# Tuning an antibody Fv against a DUF1064 domain-containing protein

The target is a DUF1064 domain-containing protein: MRANTLLALGRLKPGQMNKTETAYRDHLRALKAAGEVLDFRFEAITLKLAQDLRYTPDFFVLKPDGSIEFHEVKGSRAIFRDDAKAKCKMCAQLNQWATLIVVYPRRKKDGGGWEYETFEPSNLW

The starting Fv, numbered sequentially along each chain, is: VH: EVQLVESGGGLIQPGGSLRLSCAASGLTIEDYYMHWVRQAPGKGLEWVSVLDDDGDTRYADSVKGRFTISRNNSKNTLYLQMNSLRAEDTAIYYCARDVSLTLDSWGQGTLVTVSS VL: DIQMTQSPSSVSASVGDRVTITCRASQGIGFLLAWYQQKPGKAPQLLIYAANTLHSGVPPRFSGSGSGTDFTLTITSLQPEDFASYYCQQSLSLYPWTFGGGTKVEIK

All structures and shifts in binding described here are computed predictions for each variant, not measurements.

## CDR-H3 and the VL loops

The first trial combines VH p.Asp98Arg, VH p.Ser100Thr and VL p.Phe31Tyr, giving a far poorer predicted binder. In the starting design, which remains the baseline, VH Asp98 forms a salt bridge with target Arg41, VH Ser100 hydrogen-bonds to the backbone of target Ala44, and VL Phe31 rests against target Leu47 and Trp97. The variant cannot be placed reliably. Setting one arginine opposite another is a likely problem, though that change is not tested alone.

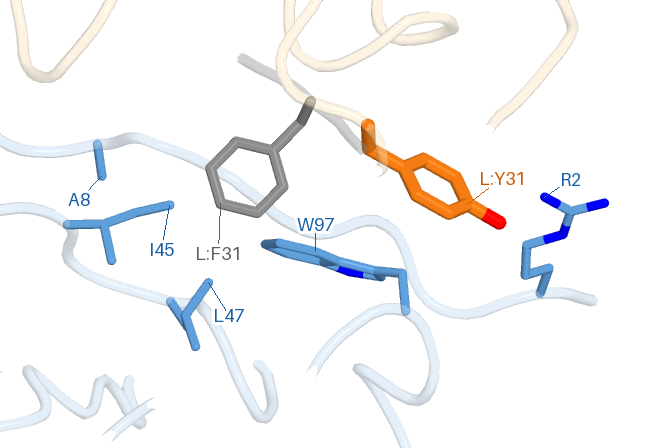
VL p.Phe31Tyr, with the old side chain gray, the new one orange, and target residues including Leu47 and Trp97 blue. Each close-up shows one of several predicted models, with close polar atoms joined by dashes; the discussion ignores those that don't recur across predictions.

With VL p.Thr53Tyr and VL p.Leu94Tyr, the modelled interface deteriorates. VL Thr53 in CDR-L2 has no consistent partner, while VL Leu94 in CDR-L3 sits against target Asp39 and Leu62. An aromatic ring may fit poorly there, but the new pose is too uncertain to tell.

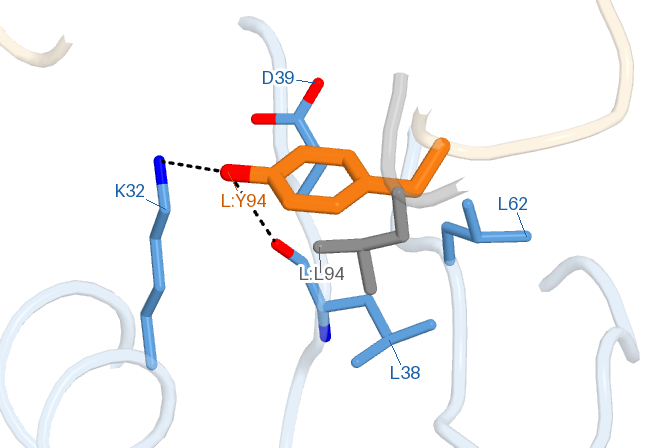
VL p.Leu94Tyr beside target Lys32, Leu38, Asp39 and Leu62.

On its own, VH p.Ser100Thr is disfavored by the calculation. Threonine retains the hydroxyl that serine offers to the backbone of target Ala44, but adds a methyl branch close to the main chain. That branch could crowd CDR-H3, although there is no dependable pose to confirm it.

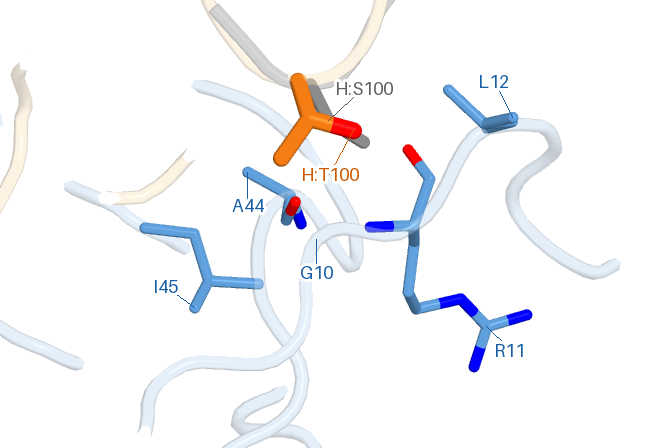
VH p.Ser100Thr, overlaid on the baseline pose, near target Arg11, Ala44 and Ile45.

Next door, VH p.Val99Glu leaves predicted binding about the same and is not kept. Valine only grazes target Arg11, and glutamate brushes target Gly10 and Arg11 without forming a salt bridge. A new contact between VL Tyr95 and target Leu38 brings no evident net benefit.

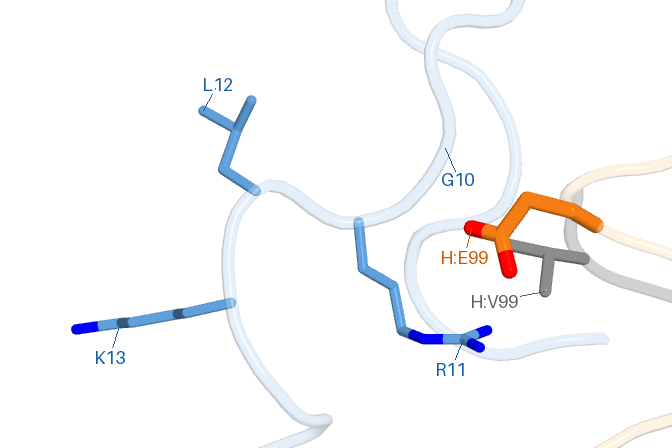
VH p.Val99Glu alongside target Gly10, Arg11, Leu12 and Lys13.

VH p.Ser100Tyr is predicted to bind worse. No trustworthy pose emerges, but tyrosine carries its hydroxyl much farther out than serine and probably cannot make the same close hydrogen bond to target Ala44.

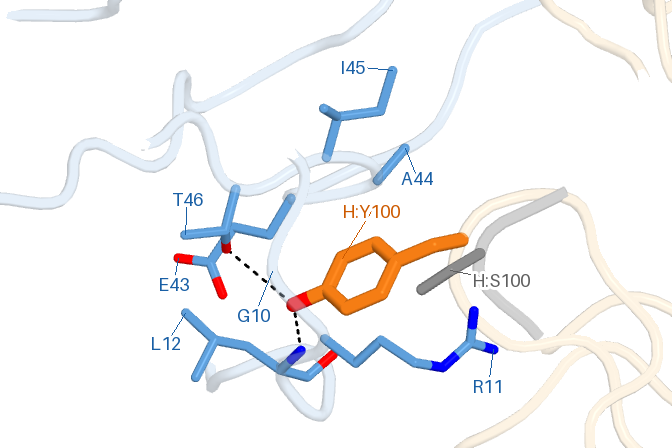
VH p.Ser100Tyr with target residues including Glu43, Ala44, Ile45 and Thr46.

Pairing VL p.Phe31Tyr with VL p.Tyr95Phe makes little difference to the calculation, so the baseline stands. In CDR-L1, VL Tyr31 keeps the contact with target Trp97 but loses target Leu47. Neither ring at VL position 95 engages the target consistently. This suggests that VL Tyr31 is not the main problem in the first trial.

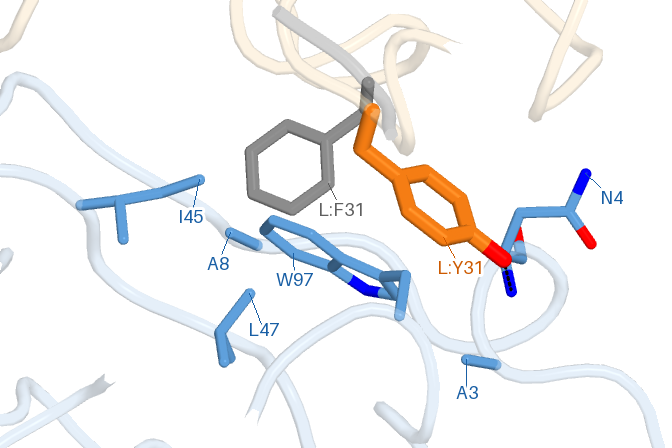
VL p.Phe31Tyr near target Ile45, Leu47 and Trp97.

Together, VH p.Tyr33Trp, VL p.Ser93Lys and VL p.Tyr95Ser are expected to reduce affinity. Of the original residues, only VH Tyr33 in CDR-H1 has steady contacts, hydrogen-bonding to the backbone of target Phe40 and lying against target Arg41. Tryptophan lacks its hydroxyl, and the VL changes could reshape CDR-L3. With the pose unresolved, the cause stays open.

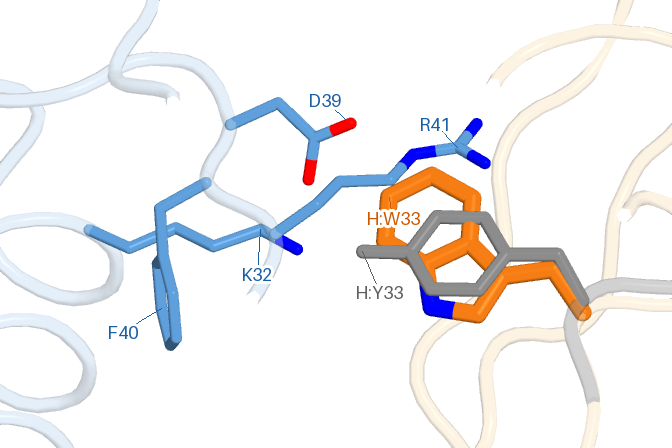
VH p.Tyr33Trp, overlaid on the baseline pose, with target Lys32, Asp39, Phe40 and Arg41.

## Around the target loop at Ala44 to Thr46

The next trial joins VH p.Ser100Asn to VL p.Leu94Arg and yields a better predicted binder, which becomes the baseline. The Fv moves, and VH Asn100 hydrogen-bonds to the backbone of target Thr46, where serine used target Ala44. VL Arg94 gives up leucine's packing with target Asp39 and Leu62 and only skims target Leu38. Asparagine's slightly longer polar reach may suit this loop, but neither change can be credited separately.

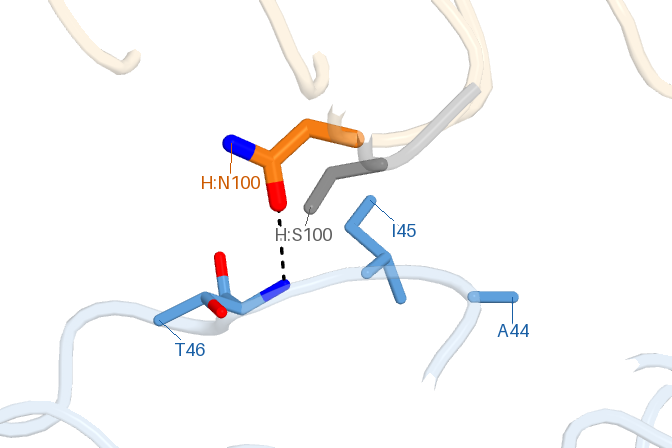
VH p.Ser100Asn by target Ala44, Ile45 and Thr46, with the old binder overlaid on the new pose.

VH p.Asn100Ser, VL p.Asn52Ser and VL p.Arg94Leu are disfavored as a set. In a shifted pose, VH Ser100 bonds to the backbone of target Arg11 instead of Thr46. VL Leu94 regains target Leu62, and VL Ser52 lightly meets target Leu7, where asparagine had no regular partner. Since this undoes both preceding changes, it supports keeping that pair, although VL Ser52 may also contribute.

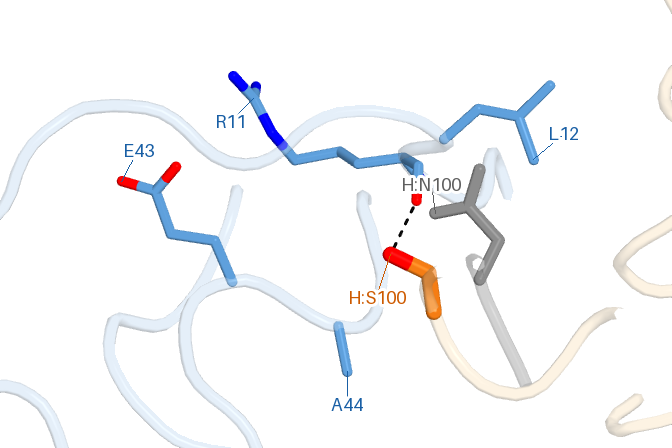
VH p.Asn100Ser by target Arg11, Leu12, Glu43 and Ala44, with the old binder overlaid on the new pose.

## The VL face and neighboring CDR-H3

The modelled interface improves with VL p.Phe31Val, VL p.Tyr49Arg and VL p.Leu92Arg, and all three enter the baseline. VL Val31 still contacts target Trp97. VL Arg92 preserves leucine's packing with target Ile68 and adds a hydrogen bond to the backbone of target Gly66, a natural use of arginine's aliphatic stem and polar tip. In the framework, VL Arg49 loses tyrosine's faint contacts with target Thr46 and Arg54.

The pose also adjusts. VL Ala50 meets target Ile45, VH Tyr33 hydrogen-bonds to target Lys32, and VH Asp54 switches its salt bridge from target Arg29 to Lys32, so the gain need not be purely local.

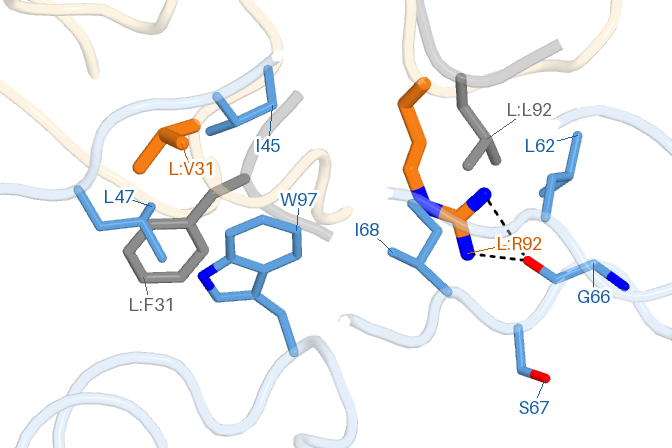
VL p.Leu92Arg and VL p.Phe31Val with target residues including Gly66, Ile68 and Trp97.

A variant carrying VH p.Asn100Trp and VL p.Gly30Val is predicted to bind far worse. VH Asn100 lies against target Ala44 in the current baseline, and tryptophan additionally reaches target Leu12. VL Val30 presses on target Trp97, which glycine scarcely meets. However, the Fv shifts and VL Ala50 loses target Ile45. Added bulk at either site may compromise the wider fit.

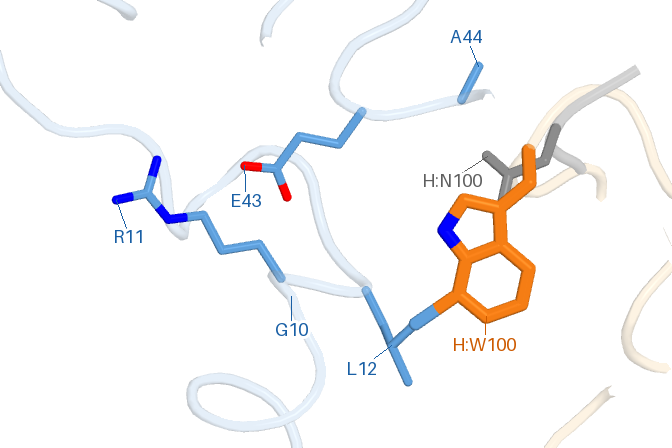
VH p.Asn100Trp near target Arg11, Leu12, Glu43 and Ala44.

The single reversion VL p.Arg49Tyr is expected to enhance affinity and is carried forward. Where arginine has no stable contact, tyrosine hydrogen-bonds to target Arg54, and it also removes a positive charge near that residue. As the pose resettles, salt bridges form from VH Asp54 to target Arg29 and from VH Asp56 to target Lys32, and VH Asn100 meets target Ile45. VH Tyr33 lets go of target Lys32 and Asp39. The earlier triple change therefore seems to owe its gain to VL Val31, VL Arg92 or both.

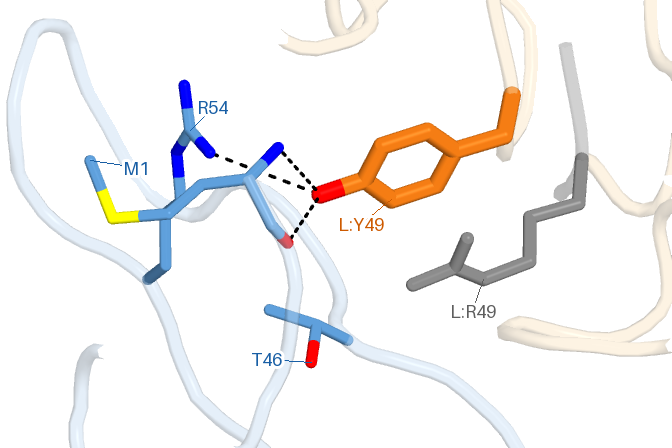
VL p.Arg49Tyr with target Met1, Thr46 and Arg54.

## The patches around target Arg41 and Trp97

Combining VH p.Asp56Phe, VH p.Asp98Glu and VL p.Gly30Arg is strongly disfavored by the calculation. VH Phe56 in CDR-H2 forfeits the salt bridge to target Lys32, while VH Glu98 keeps the one to target Arg41 but loses the backbone hydrogen bond. VL Arg30 bonds to the backbones of target Gly66 and Trp97 and lies against target Ile68 and Trp97, apparently displacing VL Arg92 from target Ile68. The shifted pose adds hydrogen bonds from VH Asn100 to target Ala44 and from VL Tyr49 to target Thr46, which evidently do not compensate.

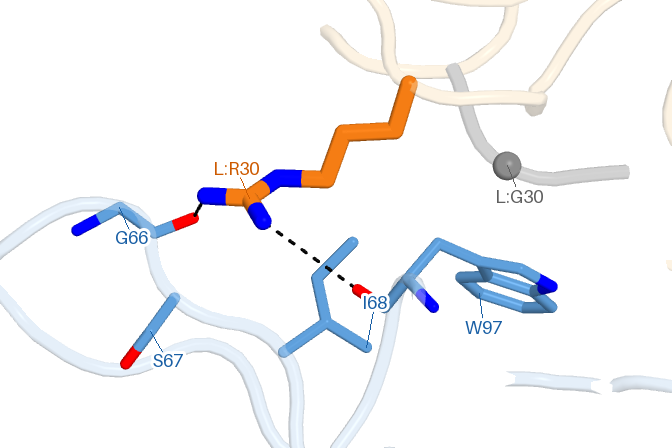
VL p.Gly30Arg beside target Gly66, Ser67, Ile68 and Trp97.

VH p.Tyr33Trp with VH p.Leu101Ile makes a poorer predicted binder. VH Trp33 contacts target Arg41 as tyrosine does. VH Ile101 retains the main-chain hydrogen bond to target Ala44 and the packing with target Ala44, Ile45 and Phe60, but misses target Arg41. VL Arg94 also trades packing with target Asp39 for Leu38. Leucine's shape may fit better, although both trials containing VH Trp33 fare worse, so either change could be responsible.

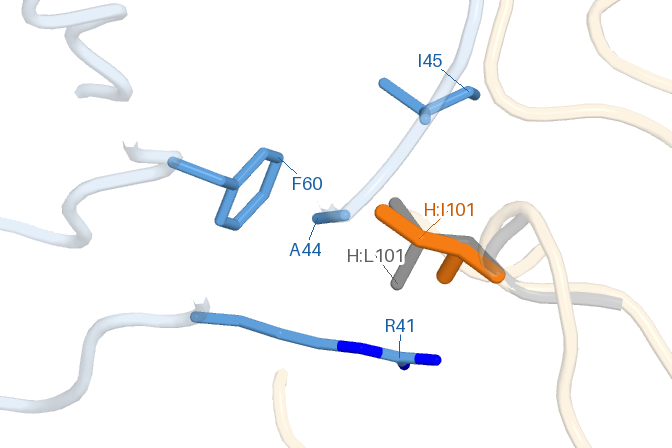
VH p.Leu101Ile among target Arg41, Ala44, Ile45 and Phe60.

With VH p.Tyr33Gly and VL p.Thr53Ala, the modelled interface deteriorates sharply. Glycine removes the ring that lies against target Arg41, and alanine drops threonine's marginal contacts with target Lys48 and Arg54. The Fv moves, and VH Asn100 loses target Ile45. The missing ring is the likelier cause, though it is not isolated.

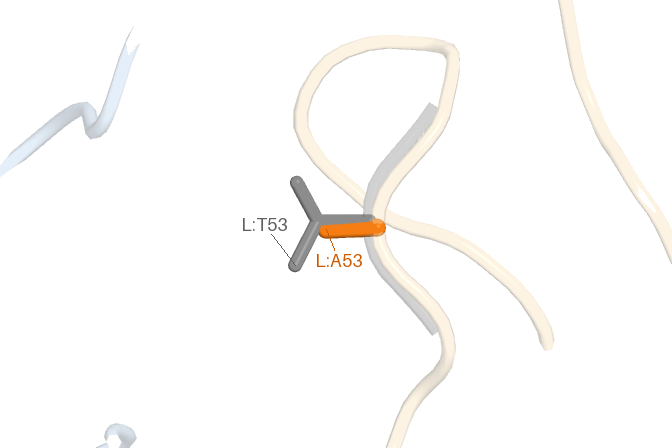
VL p.Thr53Ala, with the old binder overlaid on the new pose and no target residue near enough to draw.

VL p.Gly30Tyr alone is expected to reduce affinity greatly. Glycine hardly reaches target Trp97, whereas tyrosine sits against target Ile68 and Trp97 and hydrogen-bonds to the backbone of target Gly66. Elsewhere VL Arg94 loses target Leu62, but the contacts do not readily explain so large a drop. The valine, arginine and tyrosine variants all fare far worse, which suggests that CDR-L1 benefits from glycine's small size or backbone freedom.

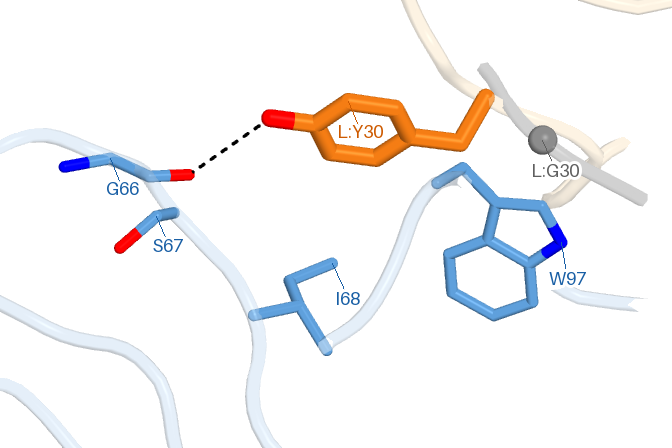
VL p.Gly30Tyr beside target Gly66, Ser67, Ile68 and Trp97.

## The whole interface

The best design carries VH p.Ser100Asn, VL p.Phe31Val, VL p.Leu92Arg and VL p.Leu94Arg. It has a confidently modelled interface and is predicted to bind far better than the starting Fv.

Its sequence is: VH: EVQLVESGGGLIQPGGSLRLSCAASGLTIEDYYMHWVRQAPGKGLEWVSVLDDDGDTRYADSVKGRFTISRNNSKNTLYLQMNSLRAEDTAIYYCARDVNLTLDSWGQGTLVTVSS VL: DIQMTQSPSSVSASVGDRVTITCRASQGIGVLLAWYQQKPGKAPQLLIYAANTLHSGVPPRFSGSGSGTDFTLTITSLQPEDFASYYCQQSRSRYPWTFGGGTKVEIK

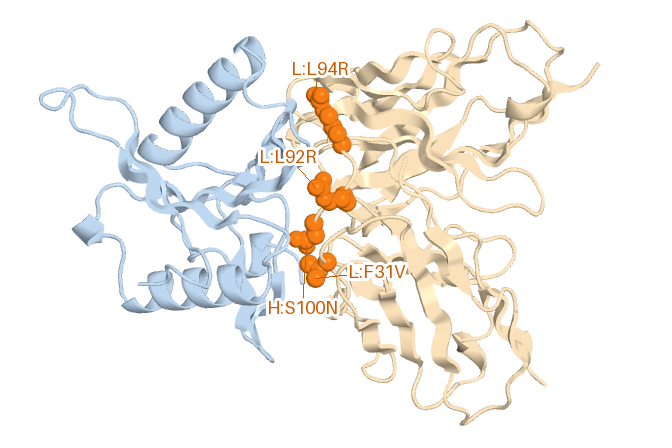
The final complex, with the target pale blue, the binder pale orange and side chains that differ from the start as orange spheres.

On VH, the predictions favor acidic residues facing the target's basic ones: Asp54, Asp56 and Asp98 pair with target Arg29, Lys32 and Arg41, respectively. Target Arg41 also takes packing from VH Tyr33 and VH Leu101, and that leucine extends over target Ala44, Ile45 and Phe60. VH position 100 appears to suit a compact polar residue that can bond to the target backbone, as asparagine does at target Thr46.

On VL, they favor hydrophobic Val31 and Leu32 against target Trp97, small Ala50 against target Ile45, and neutral Tyr49 opposite target Arg54. The arginines supply both packing and polar contacts. VL Arg92 engages target Gly66 and Ile68, while VL Arg94 ends up bonded to the backbone of target Leu38, resting on target Leu62 and salt-bridged to target Asp39, despite the nearby positive charge of target Lys32.

The clearest things to avoid are threonine or tyrosine at VH position 100, arginine at VL position 49 and tyrosine at VL position 30. Combined changes also argue, less directly, against other replacements of VL Gly30, losing the VH salt bridges, or altering VH Tyr33 and Leu101. Extra local contacts are not enough to make a better predicted binder when the surrounding fit suffers.